Q: A phenylalanine stands out among the valines and alanines of this site on a PqqD family protein from Leifsonia shinshuensis. What does a minibinder need to fit here?

The target is: MVHRHARAVVSVETAAGRWAVADVTDFRQFVLTGTSGALWRSFDGHAPDGELVDRLLAAYPGHPASARAECRALIDELVTLRLLEPTHRPEQEQADDAGNGAAR

The starting binder is: NSSSSLEIFQLLVLVDEEEDLYVLLIAVFNPETKEVDQEKSFVISSPVSKEEAKEQYEKYKDEIEEYGLDERQKKRAEEALQ

Structure prediction before any mutation:
């Protein structure tokens, strides 16, 4: 899976690994720290999630066995919150609005 | 020519709950594409007290909504991030 920051989201890093994030369409605001904050800037629509997690965990070879699953769960949460969106050829994934043509 | 079709949002965002610090985040939104314009979006200052952030909010509120950000406002915001 490859993700990018959601199109309507703006973010700023206020300290190393600490991000203020806001969605301008519904005005939700979040502070990302810990693992989510460490990964946040890496979601640029190009790098696979697995690569990002592998890189993070390689810096901590003593990490617990559950760390990968926890990283996956945090990424899934960001997607559920609509702070991340998948990037898998956006021009090919226009089925959700292609049938109407209302908002080209 | 001008950026009159863009929408500008001022967001007071709590970024440090322990120190009670906020930023004033300026989000420039293109209603035609439904996207934030990341190039024109920025933070006015580094994290500051709630009172300072509210002062910035009031100082720029009408100016930002009516004209968008001008060159001086962008320069000031960039310097504050130093």
């Amino acid at each position: 899976m490859v993700h990018r920051h959601a199109r309507a989201v703006v973010s700023v890093e206020t300290a190393a690994g600490r991000w203020a994030v806001a969605d301008v369409t519904d005005f939700r605001q979040f502070v990302l720290t810990g693992t989510s904050g460490a990964l946040w800037r890496s979601f640029d629509g190009h790098a696979p999630d697995g690569e990002l997690v592998d890189r993070l965990l390689a810096a901590y070879p003593g990490h617990p066995a559950s760390a990968r699953a926890e990283c996956r769960a945090l990424i899934d949460e960001l997607v559920t919150l609509r702070l991340l969106e998948p990037t898998h050829r956006p021009e090919q994934e226009q089925a959700d609005d292609a049938g109407n043509g209302a908002a080209r | 020519n001008s950026s009159s079709s863009l929408e500008i949002f001022q967001l007071l965002v709590l970024v440090d709950e322990e120190e009670d610090l906020y930023v004033l985040l300026i989000a420039v939104f293109n209603p035609e594409t439904k996207e934030v314009d990341q190039e024109k979006s920025f933070v006015i200052s580094s994290p500051v007290s709630k009172e300072e952030a509210k002062e910035q909010y009031e100082k720029y509120k009408d100016e930002i909504e009516e004209y968008g950000l001008d060159e001086r406002q962008k320069k000031r915001a960039e310097e504050a991030l130093q």

A: All structures and binding changes here are computed, not measured in a lab. Each variant is compared with the template, the best design so far.

Q: So if I introduce valine 36 to phenylalanine, does binding go down?

A: Yes, it is predicted to drop. Binder Val36 shares a backbone hydrogen bond with target Arg7 and nestles against Ala8, Val9, Val10 and Val24. The variant cannot be placed reliably, perhaps because the ring is too bulky.

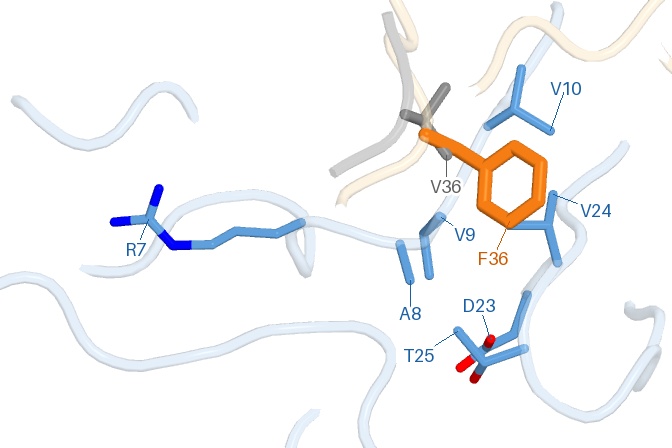
Valine 36 to phenylalanine laid onto the template's pose near target Arg7, Val10 and Val24, with the old side chain gray, the new orange and the target blue. In every panel, a dashed line is a polar contact in that particular model; the text follows the consensus of the predictions, so the two can differ.

Q: Suppose valine 13 to asparagine, valine 15 to aspartate and valine 43 to isoleucine were present. Would this be a poorer binder?

A: Yes, a poorer one is predicted, with an uncertain pose. Binder Val13 meets target Gln29, Val15 meets Thr14 and Ala20, and Val43 meets Val12. Polar replacements may spoil nonpolar contacts, but no mutation is isolated.

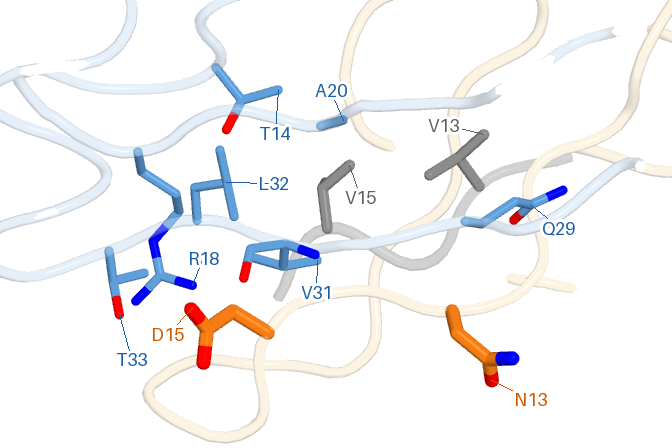
Valine 13 to asparagine and valine 15 to aspartate laid onto the template's pose near target Thr14, Ala20 and Gln29.

Q: Estimate whether glutamate 35 to leucine improves, impairs or maintains binding.

A: It likely impairs it, and the modelled pose becomes unreliable. Binder Glu35 lies against target Arg7, whose positive charge plausibly suits a carboxylate better than a hydrocarbon.

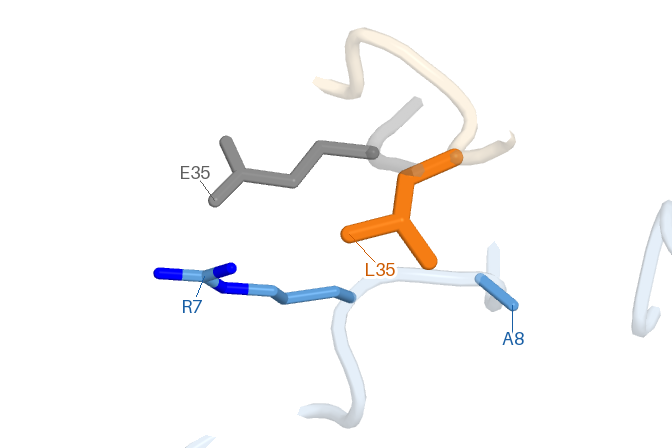
Glutamate 35 to leucine beside target Arg7 and Ala8.

Q: Does isoleucine 44 to valine reduce binding?

A: No, it increases predicted binding, and this variant becomes the template. Neither loop residue consistently touches the target, so contacts don't explain the gain.

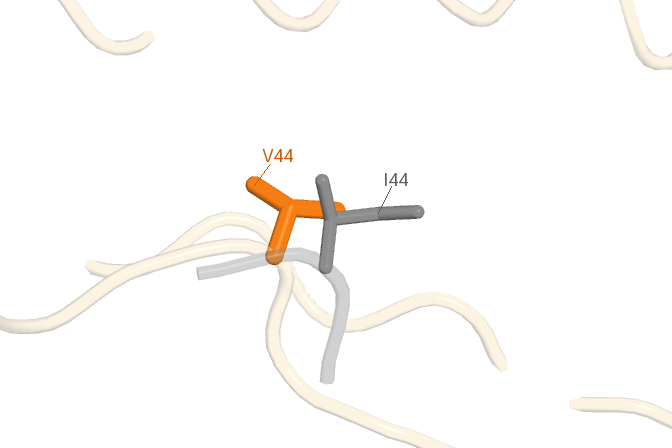
Isoleucine 44 to valine, with no target residue close enough to show.

Q: If I introduce glutamine 10 to lysine, does binding go down?

A: No, it holds steady in the prediction. Neither side chain makes a lasting target contact, and the template stays.

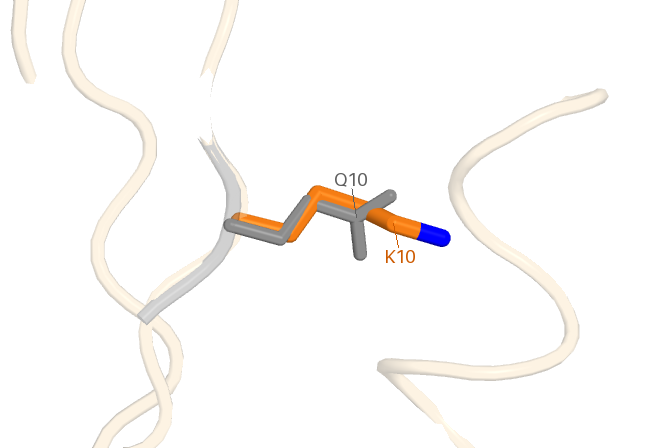
Glutamine 10 to lysine, with no target residue nearby.

Q: Suppose phenylalanine 9 to tyrosine, leucine 14 to glutamine and lysine 34 to arginine were present. Would binding be poorer?

A: No, it is modelled as about the same, so they are not kept. Binder Tyr9 retains target Phe27 but loses Val24. Position 14 only grazes target Val31, and position 34 Arg7 and Ala8, before and after.

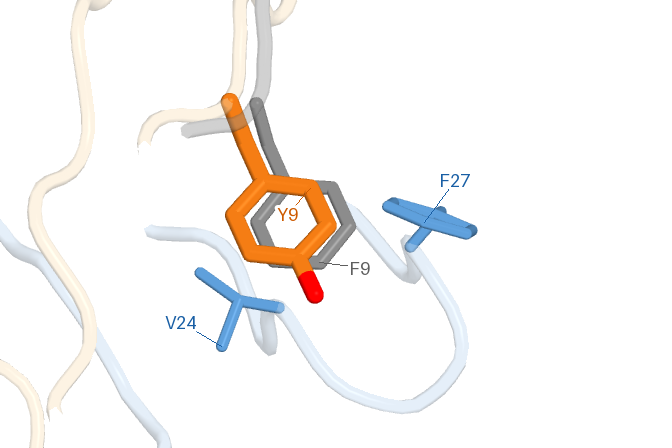
Phenylalanine 9 to tyrosine beside target Val24 and Phe27.

Q: Estimate the effect of alanine 27 to isoleucine with glutamine 38 to alanine.

A: They likely impair predicted binding severely, leaving no trustworthy pose. Binder Ala27 and Gln38 both touch target Val10, and Gln38 hydrogen-bonds to the Val9 backbone. Crowding at 27 or losing that bond could be responsible.

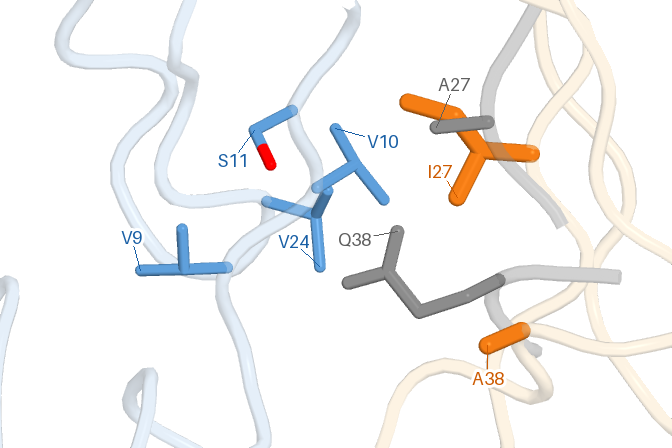
Alanine 27 to isoleucine and glutamine 38 to alanine near target Val9 and Val10.

Q: Does glutamine 38 to tyrosine reduce binding?

A: Yes, predicted binding falls sharply and the pose is uncertain. This isolates binder position 38: a rigid ring probably cannot reproduce the amide's bond to target Val9 and its fit against Val10.

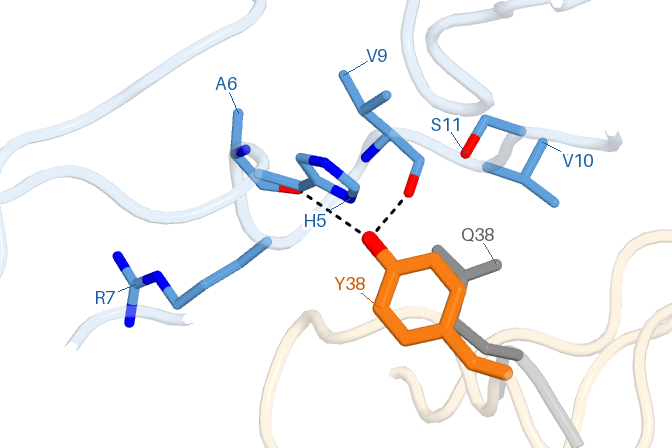
Glutamine 38 to tyrosine near target Arg7, Val9 and Val10.

Q: If I introduce glutamine 38 to glutamate, valine 44 to isoleucine and leucine 69 to isoleucine, does binding go down?

A: Yes, it drops steeply in the prediction, again without a dependable pose. Glutamate has glutamine's shape but cannot donate a hydrogen bond to the target's Val9 backbone. Losing the amide fits every replacement at 38, though this variant also undoes the helpful Val44. Binder positions 44 and 69 have no steady target contact in the template.

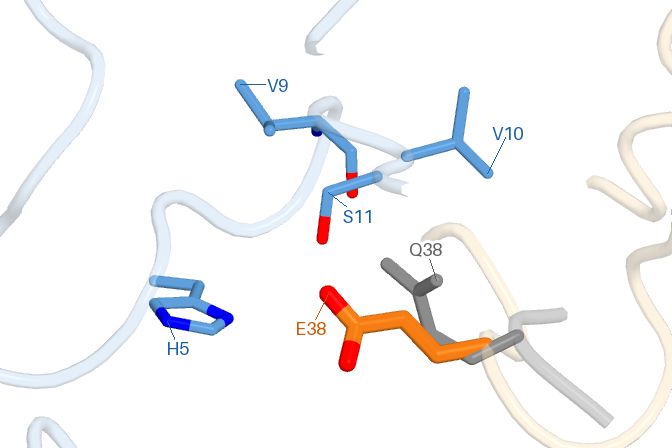
Glutamine 38 to glutamate near target Val9 and Val10.

Q: Suppose valine 15 to isoleucine and phenylalanine 29 to tyrosine were present. Would this be a poorer binder?

A: No, a better one is predicted, and both enter the template. Binder Ile15 keeps the backbone hydrogen bond to target Arg18 and adds contact with Thr14, Arg18, Ala20 and Val31. Tyr29 keeps target Val24 but gives up Ala8 and Thr25. Isoleucine's longer reach may help, though the credit is shared.

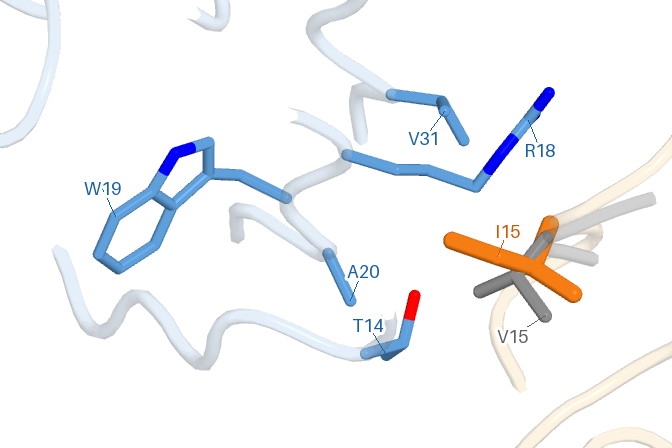
Valine 15 to isoleucine among target Thr14, Arg18, Ala20 and Val31.

Q: Estimate what glutamine 10 to lysine does on this template.

A: It likely maintains predicted binding. Both residues again lack steady target contact, and glutamine stays.

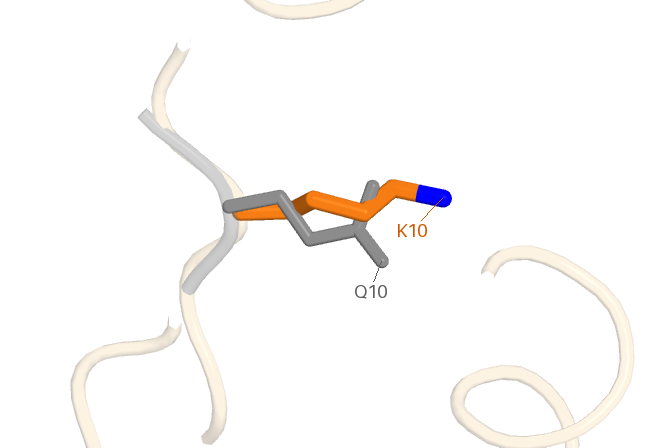
Glutamine 10 to lysine on the updated template, with no target residue nearby.

Q: Does phenylalanine 42 to isoleucine reduce binding?

A: Yes, it greatly reduces computed binding, and the pose becomes doubtful. Binder Phe42, in a loop, only brushes target Val12, which hardly explains the loss. The ring may support the binder's own fold.

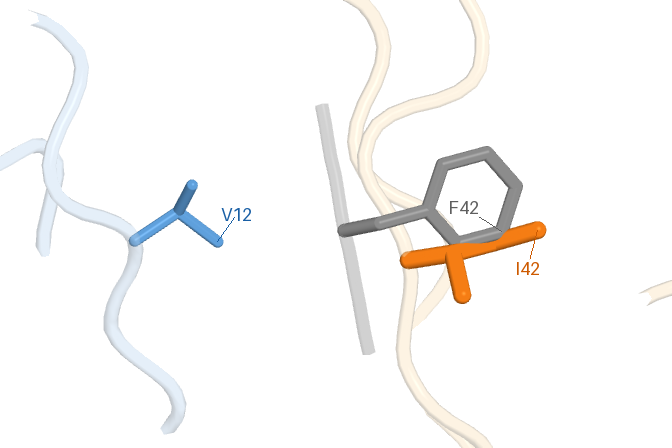
Phenylalanine 42 to isoleucine beside target Val12.

Q: If I introduce phenylalanine 9 to proline, does binding go down?

A: No, it is predicted to go up, and Pro9 joins the template. It abandons Phe9's contacts with target Val24 and Phe27, and the binder shifts. Binder Leu12 replaces Leu11 against target Phe27, and Val13 takes over Leu12's hydrogen bond to Gln29 while leaving Ala20. Binder Leu14 now reaches target Val12. Proline's constrained backbone may favor this realignment of the first strand.

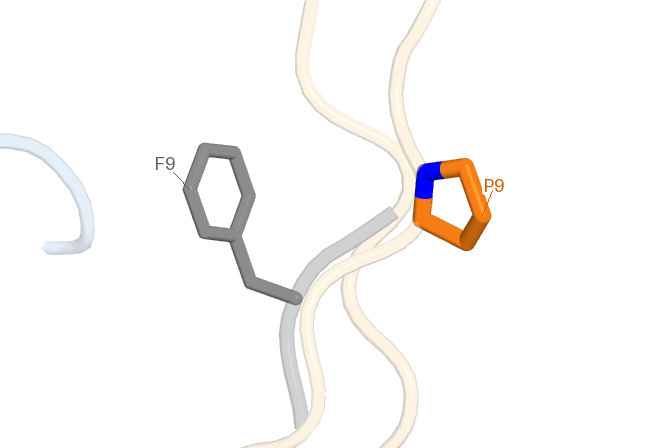
Phenylalanine 9 to proline, with the old binder laid onto the new pose and no target residue nearby.

Q: Suppose leucine 12 to arginine and valine 23 to threonine were present. Would binding be poorer?

A: No, it is expected to be about as good, and the template stands. Binder Arg12 trades contact with target Phe27 for hydrogen bonds to the Asp23 and Asp26 backbones, while Thr23 still meets Val12. Elsewhere, binder Arg72 and Gln73 cover Phe27, Gln10 bonds to the Val24 backbone, and Val43 leaves Val12. These exchanges appear to balance.

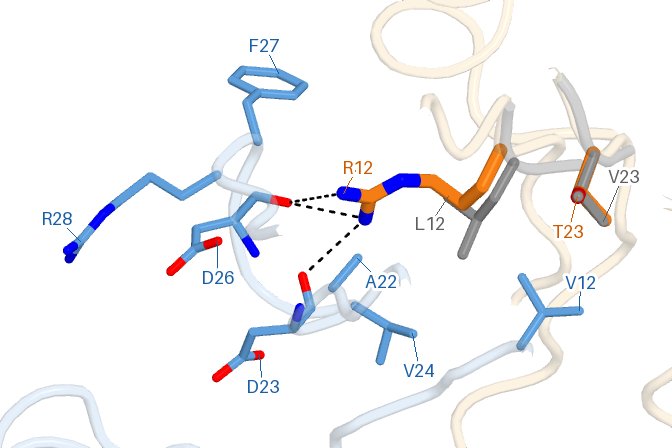
Leucine 12 to arginine and valine 23 to threonine near target Val12, Asp23, Asp26 and Phe27.

Q: Estimate the effect of glutamine 56 to isoleucine, isoleucine 64 to leucine and leucine 69 to isoleucine.

A: They likely improve predicted binding, and all are carried forward. These binder positions, in the first helix and a loop, make no steady target contact before or after, and binder Val43 loses target Val12. Contacts don't explain the gain; better internal packing is one possibility.

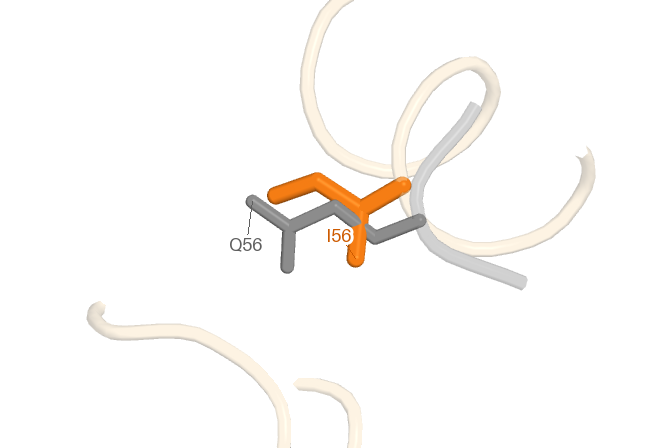
Glutamine 56 to isoleucine, with no target residue close enough to show.

Q: Does leucine 14 to arginine reduce binding?

A: Yes, predicted binding falls heavily, with no reliable pose. Since the shift, binder Leu14 rests on target Val12 and Ala20, a nonpolar patch that probably rejects a long charged side chain. Glutamine was tolerated here in the earlier pose, when this position was peripheral.

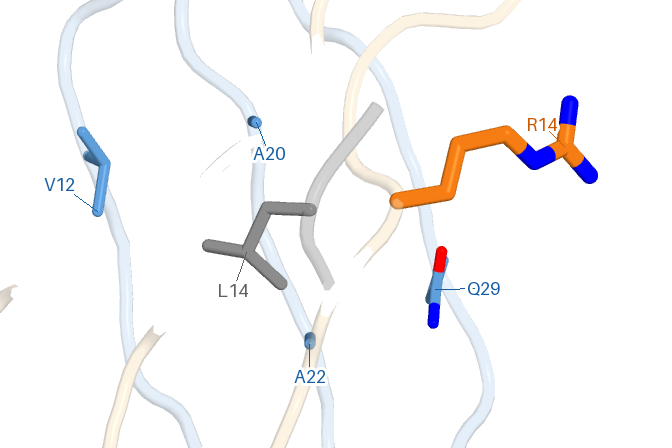
Leucine 14 to arginine near target Val12 and Ala20.

Q: Which design comes out best?

A: The template carrying Pro9, Ile15, Tyr29, Val44, Ile56, Leu64 and Ile69. It is predicted to bind far better than the start, with a confidently modelled interface.

Its sequence is: NSSSSLEIPQLLVLIDEEEDLYVLLIAVYNPETKEVDQEKSFVVSSPVSKEEAKEIYEKYKDELEEYGIDERQKKRAEEALQ

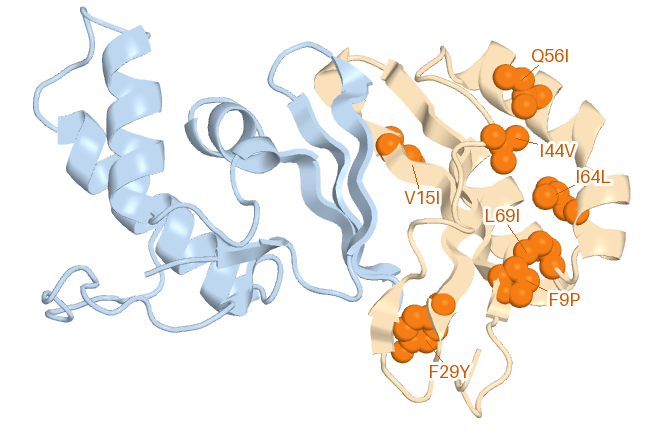
The final complex, with the target pale blue, the binder pale orange and side chains that differ from the start as orange spheres.

Q: What does this target want from a binder?

A: The predictions favor nonpolar side chains along its strands: binder Leu14 and Val23 on target Val12, Leu25 and a compact Val36 on Val10, Tyr29 on Val24, and Leu12 on Phe27, though arginine at 12 is tolerated. Backbone hydrogen bonds anchor binder Val13 and Ile15 to target Gln29, and Val36 to Arg7. Acidic residues suit the target's arginines, with binder Glu35 at Arg7 and Asp16, Glu18 and Glu19 at Arg18.

Within the binder, they also favor keeping Pro9, Phe42 and Gln38, although these lack steady contacts in the final model. They disfavor a ring at 36, leucine at 35 and arginine at 14.